Student: The target is a BppU N-terminal domain-containing protein, possibly a single domain of it: MSNFVFKRGDTFNLNLQLVDMDDALQYPANDVRRAIDLTGYTFTSQVKTLDGTAVATLTCAVLNQSTQKGWLNVKSEASTAAWPLGLCQMDIKAVVSGTTQHTETLTFQVIDGVTA

The starting binder is this antibody Fv: VH: QVQLVESGGGVVRPGRSLRLSCAASGFTFSDHIMNWVRQAPGKGLEWVAYITSDGNDKYYRDSVKGRFTISRDDSKNTLYLQMNSLRTEDTAVYYCARESLITGENVIATNVIDVWGLGTTVTVSS VL: DIVMTQSPLSLSVTPGEPASISCRSSQSLLRIGGEIFLDWYLQKPGHSPQLLIYLASNRFSGVPDRFSGSGSGTEYTLKISRVEAEDVGVYYCMQDRDLPLTFGQGTKLEIK

Backbone model:
């Protein structure tokens, strides 16, 4: 699990590239043929505390697959100022052609910023 | 006028070495994945080797691994194939082949081999 | 390695008539996301190969619209709706789903 620190009240906005890590392919990790064409996918994402209390529903937007193949934007449209302090978790749920999958869970620490 | 011109082919005995060169012009060489593909007399196409645009990753067909080395010199716009311990089954025309990223409106991004050189002939015989 | 098998290996066609070339892979060329990593090449007599079709069905720039590609799973087809004299040569399918890249044996197209 990755840990990072997020200061509540800041913009929560991530750009992520979804790649196929199947070892049988033998291409380098950064080869464009490993990037997943996200055409026809739908994505949803939530932030929860570690004990499962809802924190936020995130907006997912598929970027232009002709120029940014595999890229997805995940952001909070709502203010993050009221997010609980401490550990939170998120993942991304992907649905295509009736098949549902989730990404690995990302864990992060919510703290207050120093500057008001 | 994108162009790839191979050189360095010749006739050699088994166990000897040759170095092939591919001179590239008309495009930014350092942006492209490069391949070597060969064609034995009267036979089909056979992929040999691949080098990434940054030169950090190199891949080979099993039958040449350990004997052949692909390399590039971006300051000279030149692709190389060092062929050691040559065998009669390495006899072929060797093509230099450029990969390009295909992108654009209504086109899913991918790489394709879009430009081939003229080929240089390697003959390995006793 | 993914084995690519073409049929027929040779084809004689009257000008203006259709032609169809099949390619079978030893395993699926489909990736996560729905892309099919199959390309078609033409090698005209005395020339190096040229790209015709990529990702199973997309015509490369400058390729006439009489060429079309289709297929799924392990079976793929290149069609020429009306064969012309300039279409003579050897046609190859190639997969670039996995390294090593592999080609079919080729299909020689001739004019009757």
């Amino acid at each position: 699990m990755s840990n990072f620190v997020f200061k509540r009240g800041d913009t929560f906005n991530l750009n992520l590239q979804l790649v196929d890590m199947d070892d049988a392919l033998q291409y380098p990790a950064n080869d464009v043929r490993r990037a997943i064409d996200l055409t026809g996918y739908t994505f949803t994402s939530q932030v929860k505390t570690l004990d499962g209390t809802a924190v936020a529903t995130l907006t997912c937007a598929v970027l232009n697959q002709s120029t940014q193949k595999g890229w997805l934007n995940v952001k909070s449209e709502a203010s993050t100022a009221a997010w609980p302090l401490g550990l939170c978790q998120m993942d991304i749920k992907a649905v295509v052609s009736g098949t549902t999958q989730h990404t690995e869970t990302l864990t992060f620490q919510v703290i207050d910023g120093v500057t008001a | 006028q994108v162009q790839l011109v191979e050189s360095g082919g010749g006739v050699v005995r088994p166990g000897r070495s040759l170095r092939l060169s591919c001179a590239a012009s008309g495009f930014t060489f350092s942006d492209h994945i490069m391949n070597w593909v060969r064609q034995a007399p009267g036979k089909g196409l056979e992929w040999v080797a691949y080098i990434t645009s940054d030169g950090n990753d190199k891949y080979y067909r099993d039958s040449v691994k350990g004997r052949f080395t692909i390399s590039r010199d971006d300051s000279k716009n030149t692709l190389y194939l060092q062929m050691n311990s040559l065998r009669t089954e390495d006899t072929a025309v060797y093509y230099c082949a450029r990969e390009s990223l295909i992108t654009g409106e209504n086109v899913i991004a991918t790489n394709v081999i879009d430009v081939w050189g003229l080929g240089t002939t390697v003959t390995v015989s006793s | 390695d993914i084995v690519m098998t073409q049929s027929p290996l040779s084809l004689s066609v009257t000008p203006g008539e259709p032609a169809s070339i099949s390619c079978r892979s030893s395993q699926s060329l489909l990736r996560i996301g729905g892309e099919i990593f199959l390309d078609w090449y033409l090698q005209k007599p005395g020339h190096s190969p040229q790209l015709l079709i990529y990702l199973a069905s997309n015509r490369f720039s400058g390729v006439p619209d009489r060429f079309s590609g289709s297929g799924s799973g392990t079976e793929y087809t290149l069609k020429i709706s009306r064969v012309e004299a300039e279409d003579v040569g050897v046609y190859y399918c190639m997969q670039d789903r996995d390294l090593p890249l592999t080609f079919g044996q080729g299909t020689k197209l001739e004019i009757k």

How does it sit on the target?

Tutor: The structures and binding effects here are all computed, reflecting how a structure prediction model judges the interface, and none is measured. H: and L: mark the binder's heavy and light chains, target residues have no prefix, and numbering runs sequentially along each chain.

CDR-H3 lies against target Val32, Asp37 and Lys69, with backbone hydrogen bonds to Ser66 and Lys69. CDR-H2 and CDR-L3 cover the stretch from Leu25 to Pro28. Arg33, in a target helix, forms salt bridges with H:Glu99 and L:Asp96, while in CDR-L1, L:Arg31 pairs with Asp20 and L:Glu35 with Lys69.

Student: What does H:Ile108→Pro do?

Tutor: It is predicted to be advantageous. The isoleucine, in CDR-H3, rests against Asp37 and Lys69. Proline keeps only the Asp37 contact, but neighbouring H:Ala109 gains a backbone-to-backbone hydrogen bond with Gln65, and L:Glu35 replaces that alanine in packing against Lys69. Proline restricts the backbone, so it may hold the loop in a shape that suits the new bond. This design becomes the parent sequence.

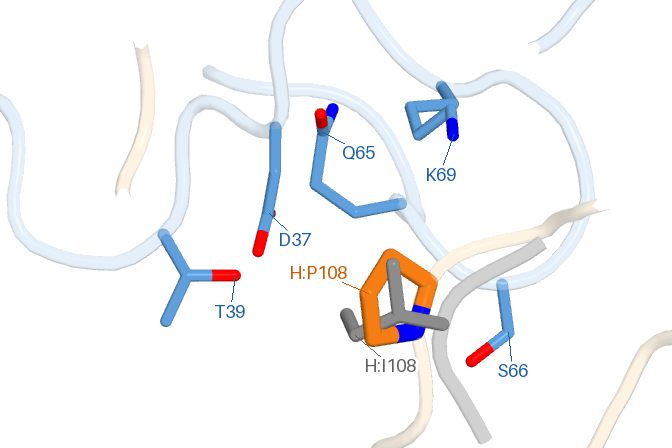
H:Ile108→Pro near Asp37, Gln65 and Lys69, with the old side chain gray, the new one orange and target residues blue. Throughout, dashed lines are the polar contacts of just the one model drawn; a bond that most other predictions lack is treated as absent in the text.

Student: And L:Asp98→Ser on that background?

Tutor: This mutation is predicted to be advantageous too. In the parent sequence, the CDR-L3 aspartate only grazes Leu25 and Tyr27, whereas serine settles against Leu25. A small neutral group is probably easier to place beside leucine than a charge that needs water. Some contacts with Gln26 lapse elsewhere, but the serine is carried forward.

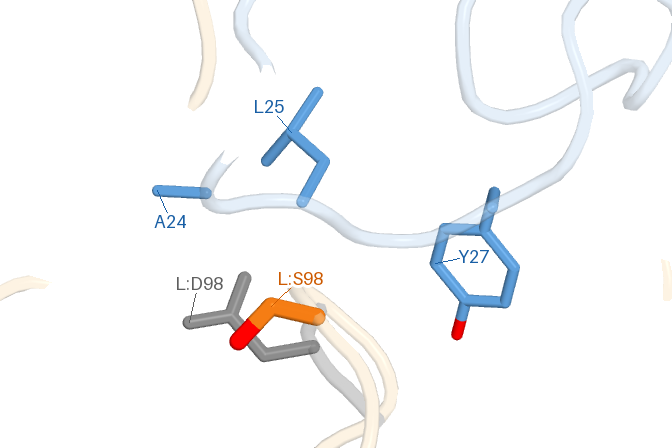
L:Asp98→Ser beside target Ala24, Leu25 and Tyr27.

Student: How does H:Pro108→Gln fare?

Tutor: It is predicted to be damaging. Glutamine still touches Asp37 and even adds a hydrogen bond to it, but the backbone bond between H:Ala109 and Gln65 disappears. Loop shape seems to matter more here than an extra polar contact, and proline stays.

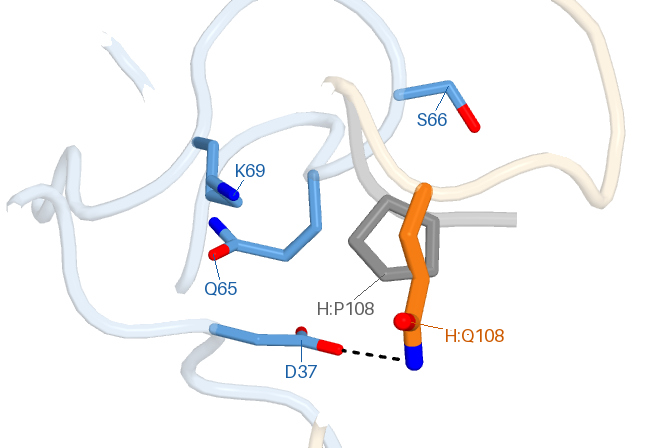
H:Pro108→Gln with target Asp37, Gln65, Ser66 and Lys69.

Student: What about its neighbour, H:Val107→Ile?

Tutor: That is predicted to be tolerated, with no real change. Either residue bonds to Ser66 through its backbone, so the added carbon has no evident job. The parent sequence keeps valine.

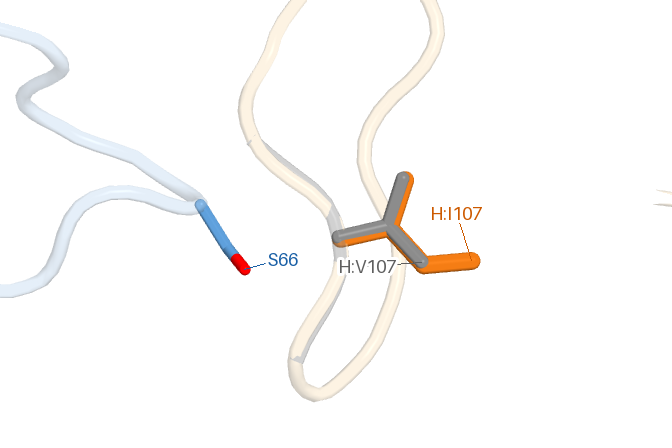
H:Val107→Ile next to target Ser66.

Student: What happens with L:Phe37→Tyr?

Tutor: Tyrosine is predicted to be tolerated, leaving the design about level. Both rings lie against Arg33 from CDR-L1, and the new hydroxyl reaches Lys69. Contacts from H:Tyr59 and L:Leu99 to Gln26 also return. These additions bring no clear benefit, perhaps because the hydrogen bonds merely replace ones to water, and the mutation is not kept.

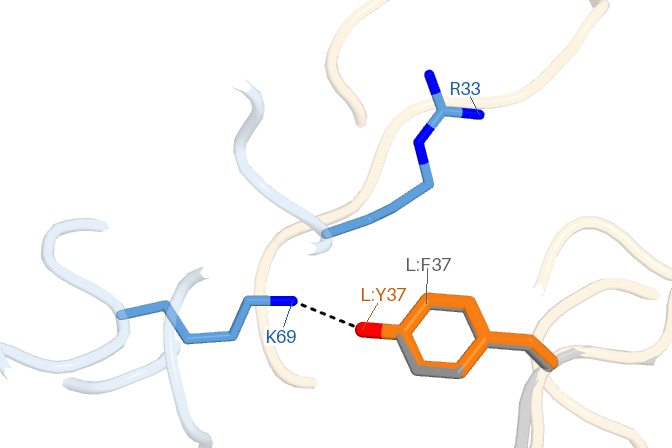
L:Phe37→Tyr with target Arg33 and Lys69.

Student: And L:Asp96→Pro, in CDR-L3?

Tutor: It is predicted to be tolerated, without a gain. The salt bridge to Arg33 goes, and H:Glu99 ends up near the similarly charged Asp31, yet the backbone hydrogen bond to Tyr27 survives. This salt bridge appears dispensable, possibly because Arg33 still has H:Glu99 as a partner. The parent sequence is unchanged.

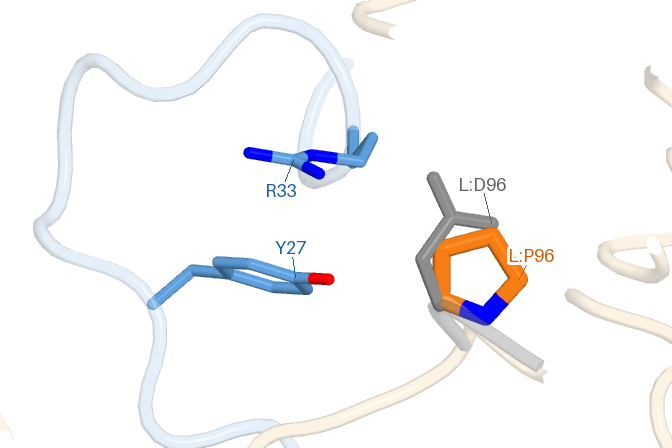
L:Asp96→Pro near target Tyr27 and Arg33.

Student: What comes of combining H:Pro108→Gln/H:Ala109→Val/L:Leu99→Ser?

Tutor: The combination is predicted to be severely damaging. In CDR-H3, glutamine hardly reaches Asp37, and valine presses against Ser66 and Lys69 but lacks alanine's backbone bond to Gln65. In CDR-L3, serine hydrogen-bonds to Gln26 while giving up leucine's contact with Tyr27 and its backbone bond to Leu25.

Hydrogen bonds from H:Tyr50 to Asp31, H:Tyr59 to Gln26 and H:Val107 to Ser66 also vanish, and new contacts from H:Thr103 and L:Arg31 do not compensate. Disturbing both loops at once may explain the size of the loss, though it cannot be assigned to any one mutation. None is retained.

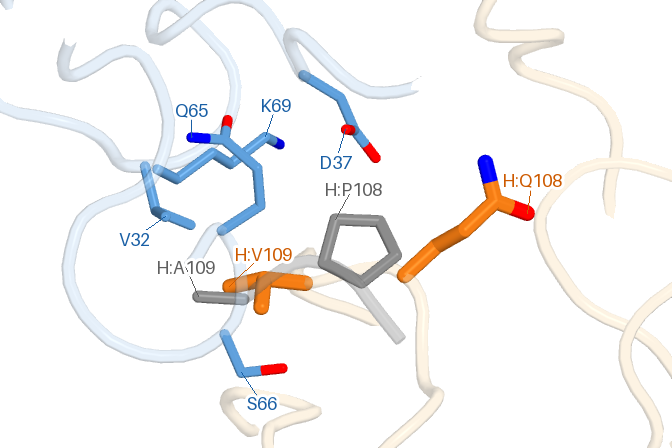
H:Pro108→Gln and H:Ala109→Val among target Asp37, Gln65, Ser66 and Lys69.

Student: How about L:Arg31→Gly/L:Asp96→Ser/L:Arg97→Tyr?

Tutor: Together they are predicted to be tolerated, roughly matching the parent sequence. Glycine gives up all of L:Arg31's contacts with Asp20, Leu25 and Arg33. Serine loses the Arg33 salt bridge but preserves the backbone bond to Tyr27, and tyrosine lies against Leu25, which L:Arg97 only brushes. The new packing may offset the losses, or those salt bridges may contribute little. This design cannot separate the two readings, and it is not carried forward.

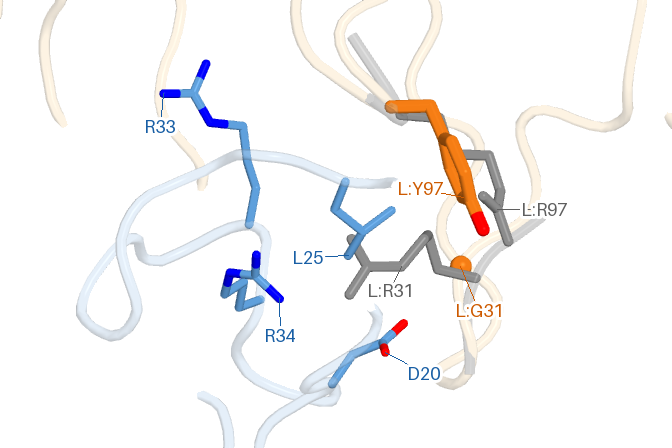
L:Arg31→Gly and L:Arg97→Tyr with target Asp20, Leu25, Arg33 and Arg34.

Student: What does H:Pro108→Leu give?

Tutor: Leucine is predicted to be damaging. It makes only glancing contact with Asp37, Gln65 and Ser66, and H:Ala109 again loses its bond to Gln65. Isoleucine, glutamine and leucine all lack that bond and all trail proline, which points to backbone geometry more than hydrophobicity. Proline remains.

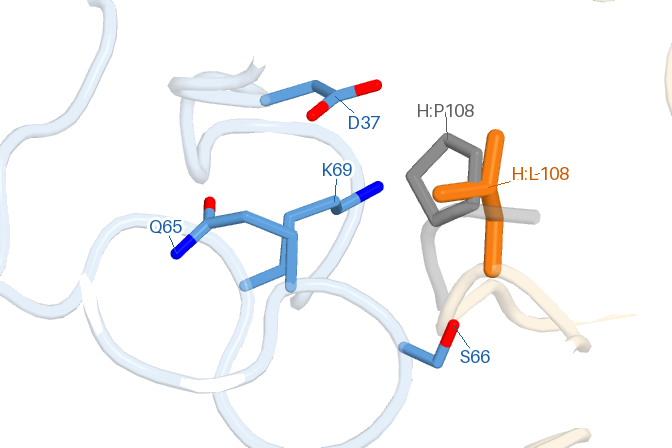
H:Pro108→Leu near target Asp37, Gln65 and Ser66.

Student: And H:Ala109→Ser by itself?

Tutor: That swap is predicted to be tolerated and essentially neutral. The backbone bonds to Gln65 and Lys69 both persist, and the hydroxyl finds no target partner. Serine seems small enough to leave the loop undisturbed, but alanine stays.

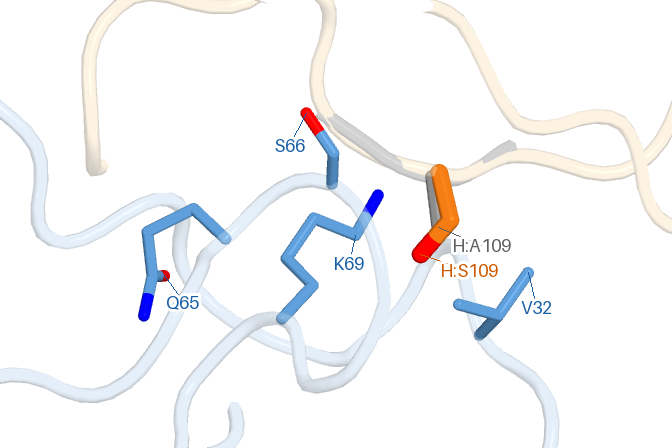
H:Ala109→Ser with target Val32, Gln65, Ser66 and Lys69.

Student: What about H:Tyr50→His/H:Tyr59→Val/H:Gly104→Asp?

Tutor: This set is predicted to be advantageous. In CDR-H2, histidine keeps the contact with Tyr27 but drops tyrosine's hydrogen bonds to Asp31 and Arg33. Valine scarcely meets Gln26, whereas H:Tyr59 bonds to its backbone and covers Pro28. In CDR-H3, aspartate makes the same backbone bond to Ser66 as glycine.

Elsewhere, H:Asp57 now rests on Pro28 and L:Leu99 regains its backbone bond to Gln26. The contacts do not readily explain the improvement, and no single mutation can take the credit. All three enter the parent sequence.

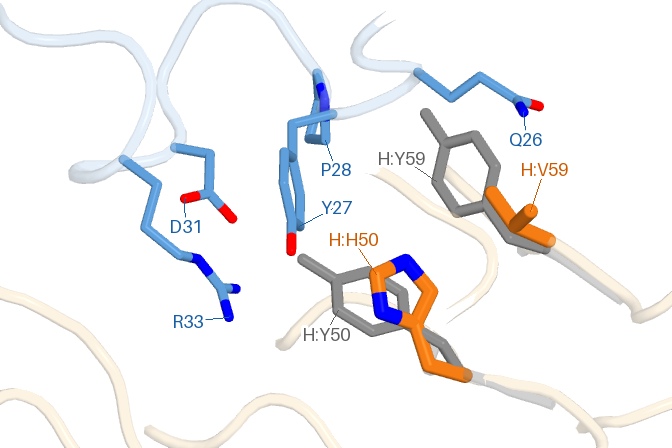
H:Tyr50→His and H:Tyr59→Val near target Gln26, Tyr27, Pro28, Asp31 and Arg33.

Student: From there, what does H:His50→Gly do?

Tutor: Glycine is predicted to be tolerated, making little difference. Removing the ring ends the contact with Tyr27 and leaves this position without a lasting partner, so that packing probably contributes little. The parent sequence keeps histidine.

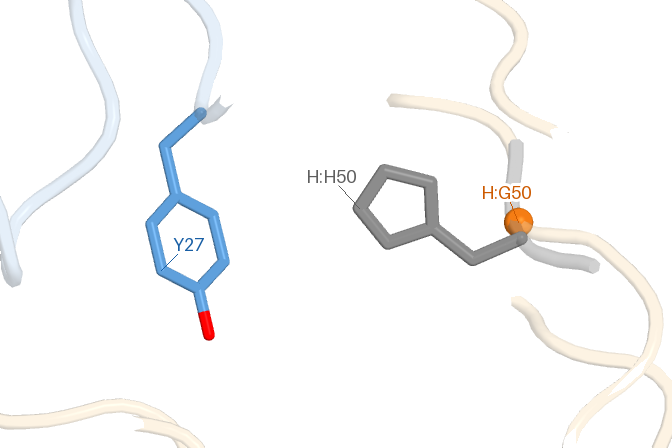
H:His50→Gly beside target Tyr27.

Student: And L:Asp96→Ser on its own?

Tutor: It too is predicted to be tolerated, with no clear shift. As with proline, the Arg33 salt bridge is lost and the backbone bond to Tyr27 holds, although here H:His50 slips off Tyr27. This supports the idea that the charge is optional. Aspartate is left in place.

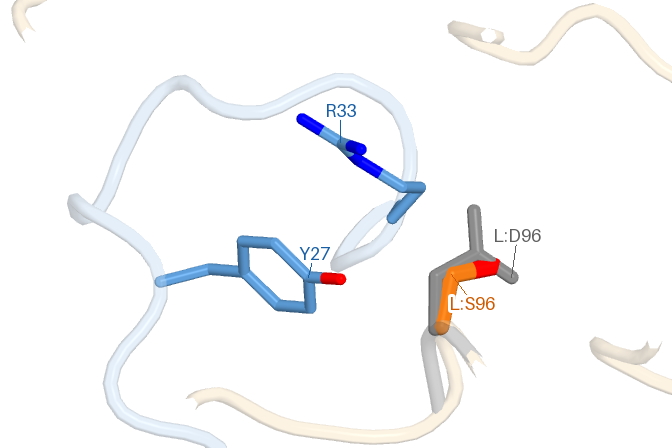
L:Asp96→Ser with target Tyr27 and Arg33.

Student: How does L:Leu99→Val turn out?

Tutor: The mutation is predicted to be damaging. Valine retains the backbone bond to Leu25 and still touches Gln26 and Tyr27, but its backbone bond to Gln26 is missing. Packing also lapses between H:Asn111 and Val32, and between L:Glu35 and Lys69. The Gln26 bond comes and goes in other designs, so it is unlikely to be the whole explanation. A shorter side chain that branches near the backbone may seat CDR-L3 less well. Leucine stays.

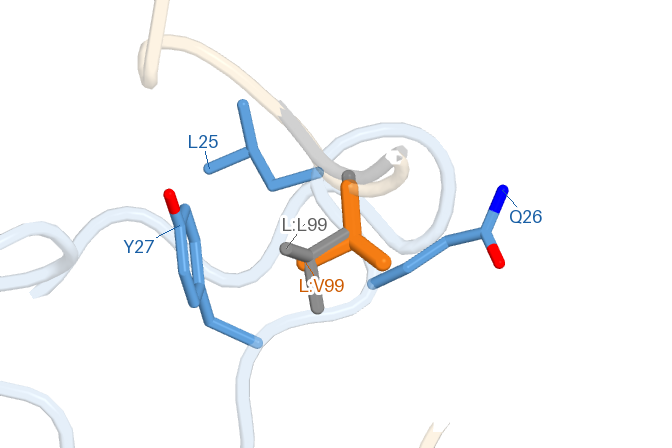
L:Leu99→Val against target Leu25, Gln26 and Tyr27.

Student: Which design comes out best overall?

Tutor: The one carrying H:Tyr50→His/H:Tyr59→Val/H:Gly104→Asp/H:Ile108→Pro/L:Asp98→Ser. It is predicted to be far better than the start, with moderate confidence in its modelled interface. Its sequence is: VH: QVQLVESGGGVVRPGRSLRLSCAASGFTFSDHIMNWVRQAPGKGLEWVAHITSDGNDKVYRDSVKGRFTISRDDSKNTLYLQMNSLRTEDTAVYYCARESLITDENVPATNVIDVWGLGTTVTVSS VL: DIVMTQSPLSLSVTPGEPASISCRSSQSLLRIGGEIFLDWYLQKPGHSPQLLIYLASNRFSGVPDRFSGSGSGTEYTLKISRVEAEDVGVYYCMQDRSLPLTFGQGTKLEIK

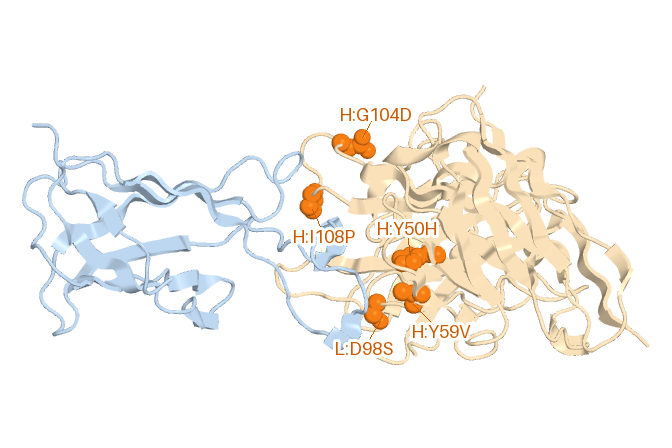
The whole final complex, with the target pale blue, the binder pale orange and side chains that differ from the start as orange spheres.

Student: So what does this target want from a binder?

Tutor: The predictions favor a CDR-H3 whose backbone meets Gln65, Ser66 and Lys69, with proline at H:108 and a small residue, alanine or serine, at H:109. Against Leu25 to Tyr27, they favor leucine at L:99 and neutral serine over aspartate at L:98. H:His50, H:Val59 and H:Asp104 are supported only as a group.

H:Glu99 pairs with Arg33 throughout, though it is never varied. There is latitude at H:50, H:107 and L:96, and either phenylalanine or tyrosine serves at L:37. The choices to avoid are isoleucine, leucine or glutamine at H:108, valine at L:99, and especially the combination of H:Gln108, H:Val109 and L:Ser99.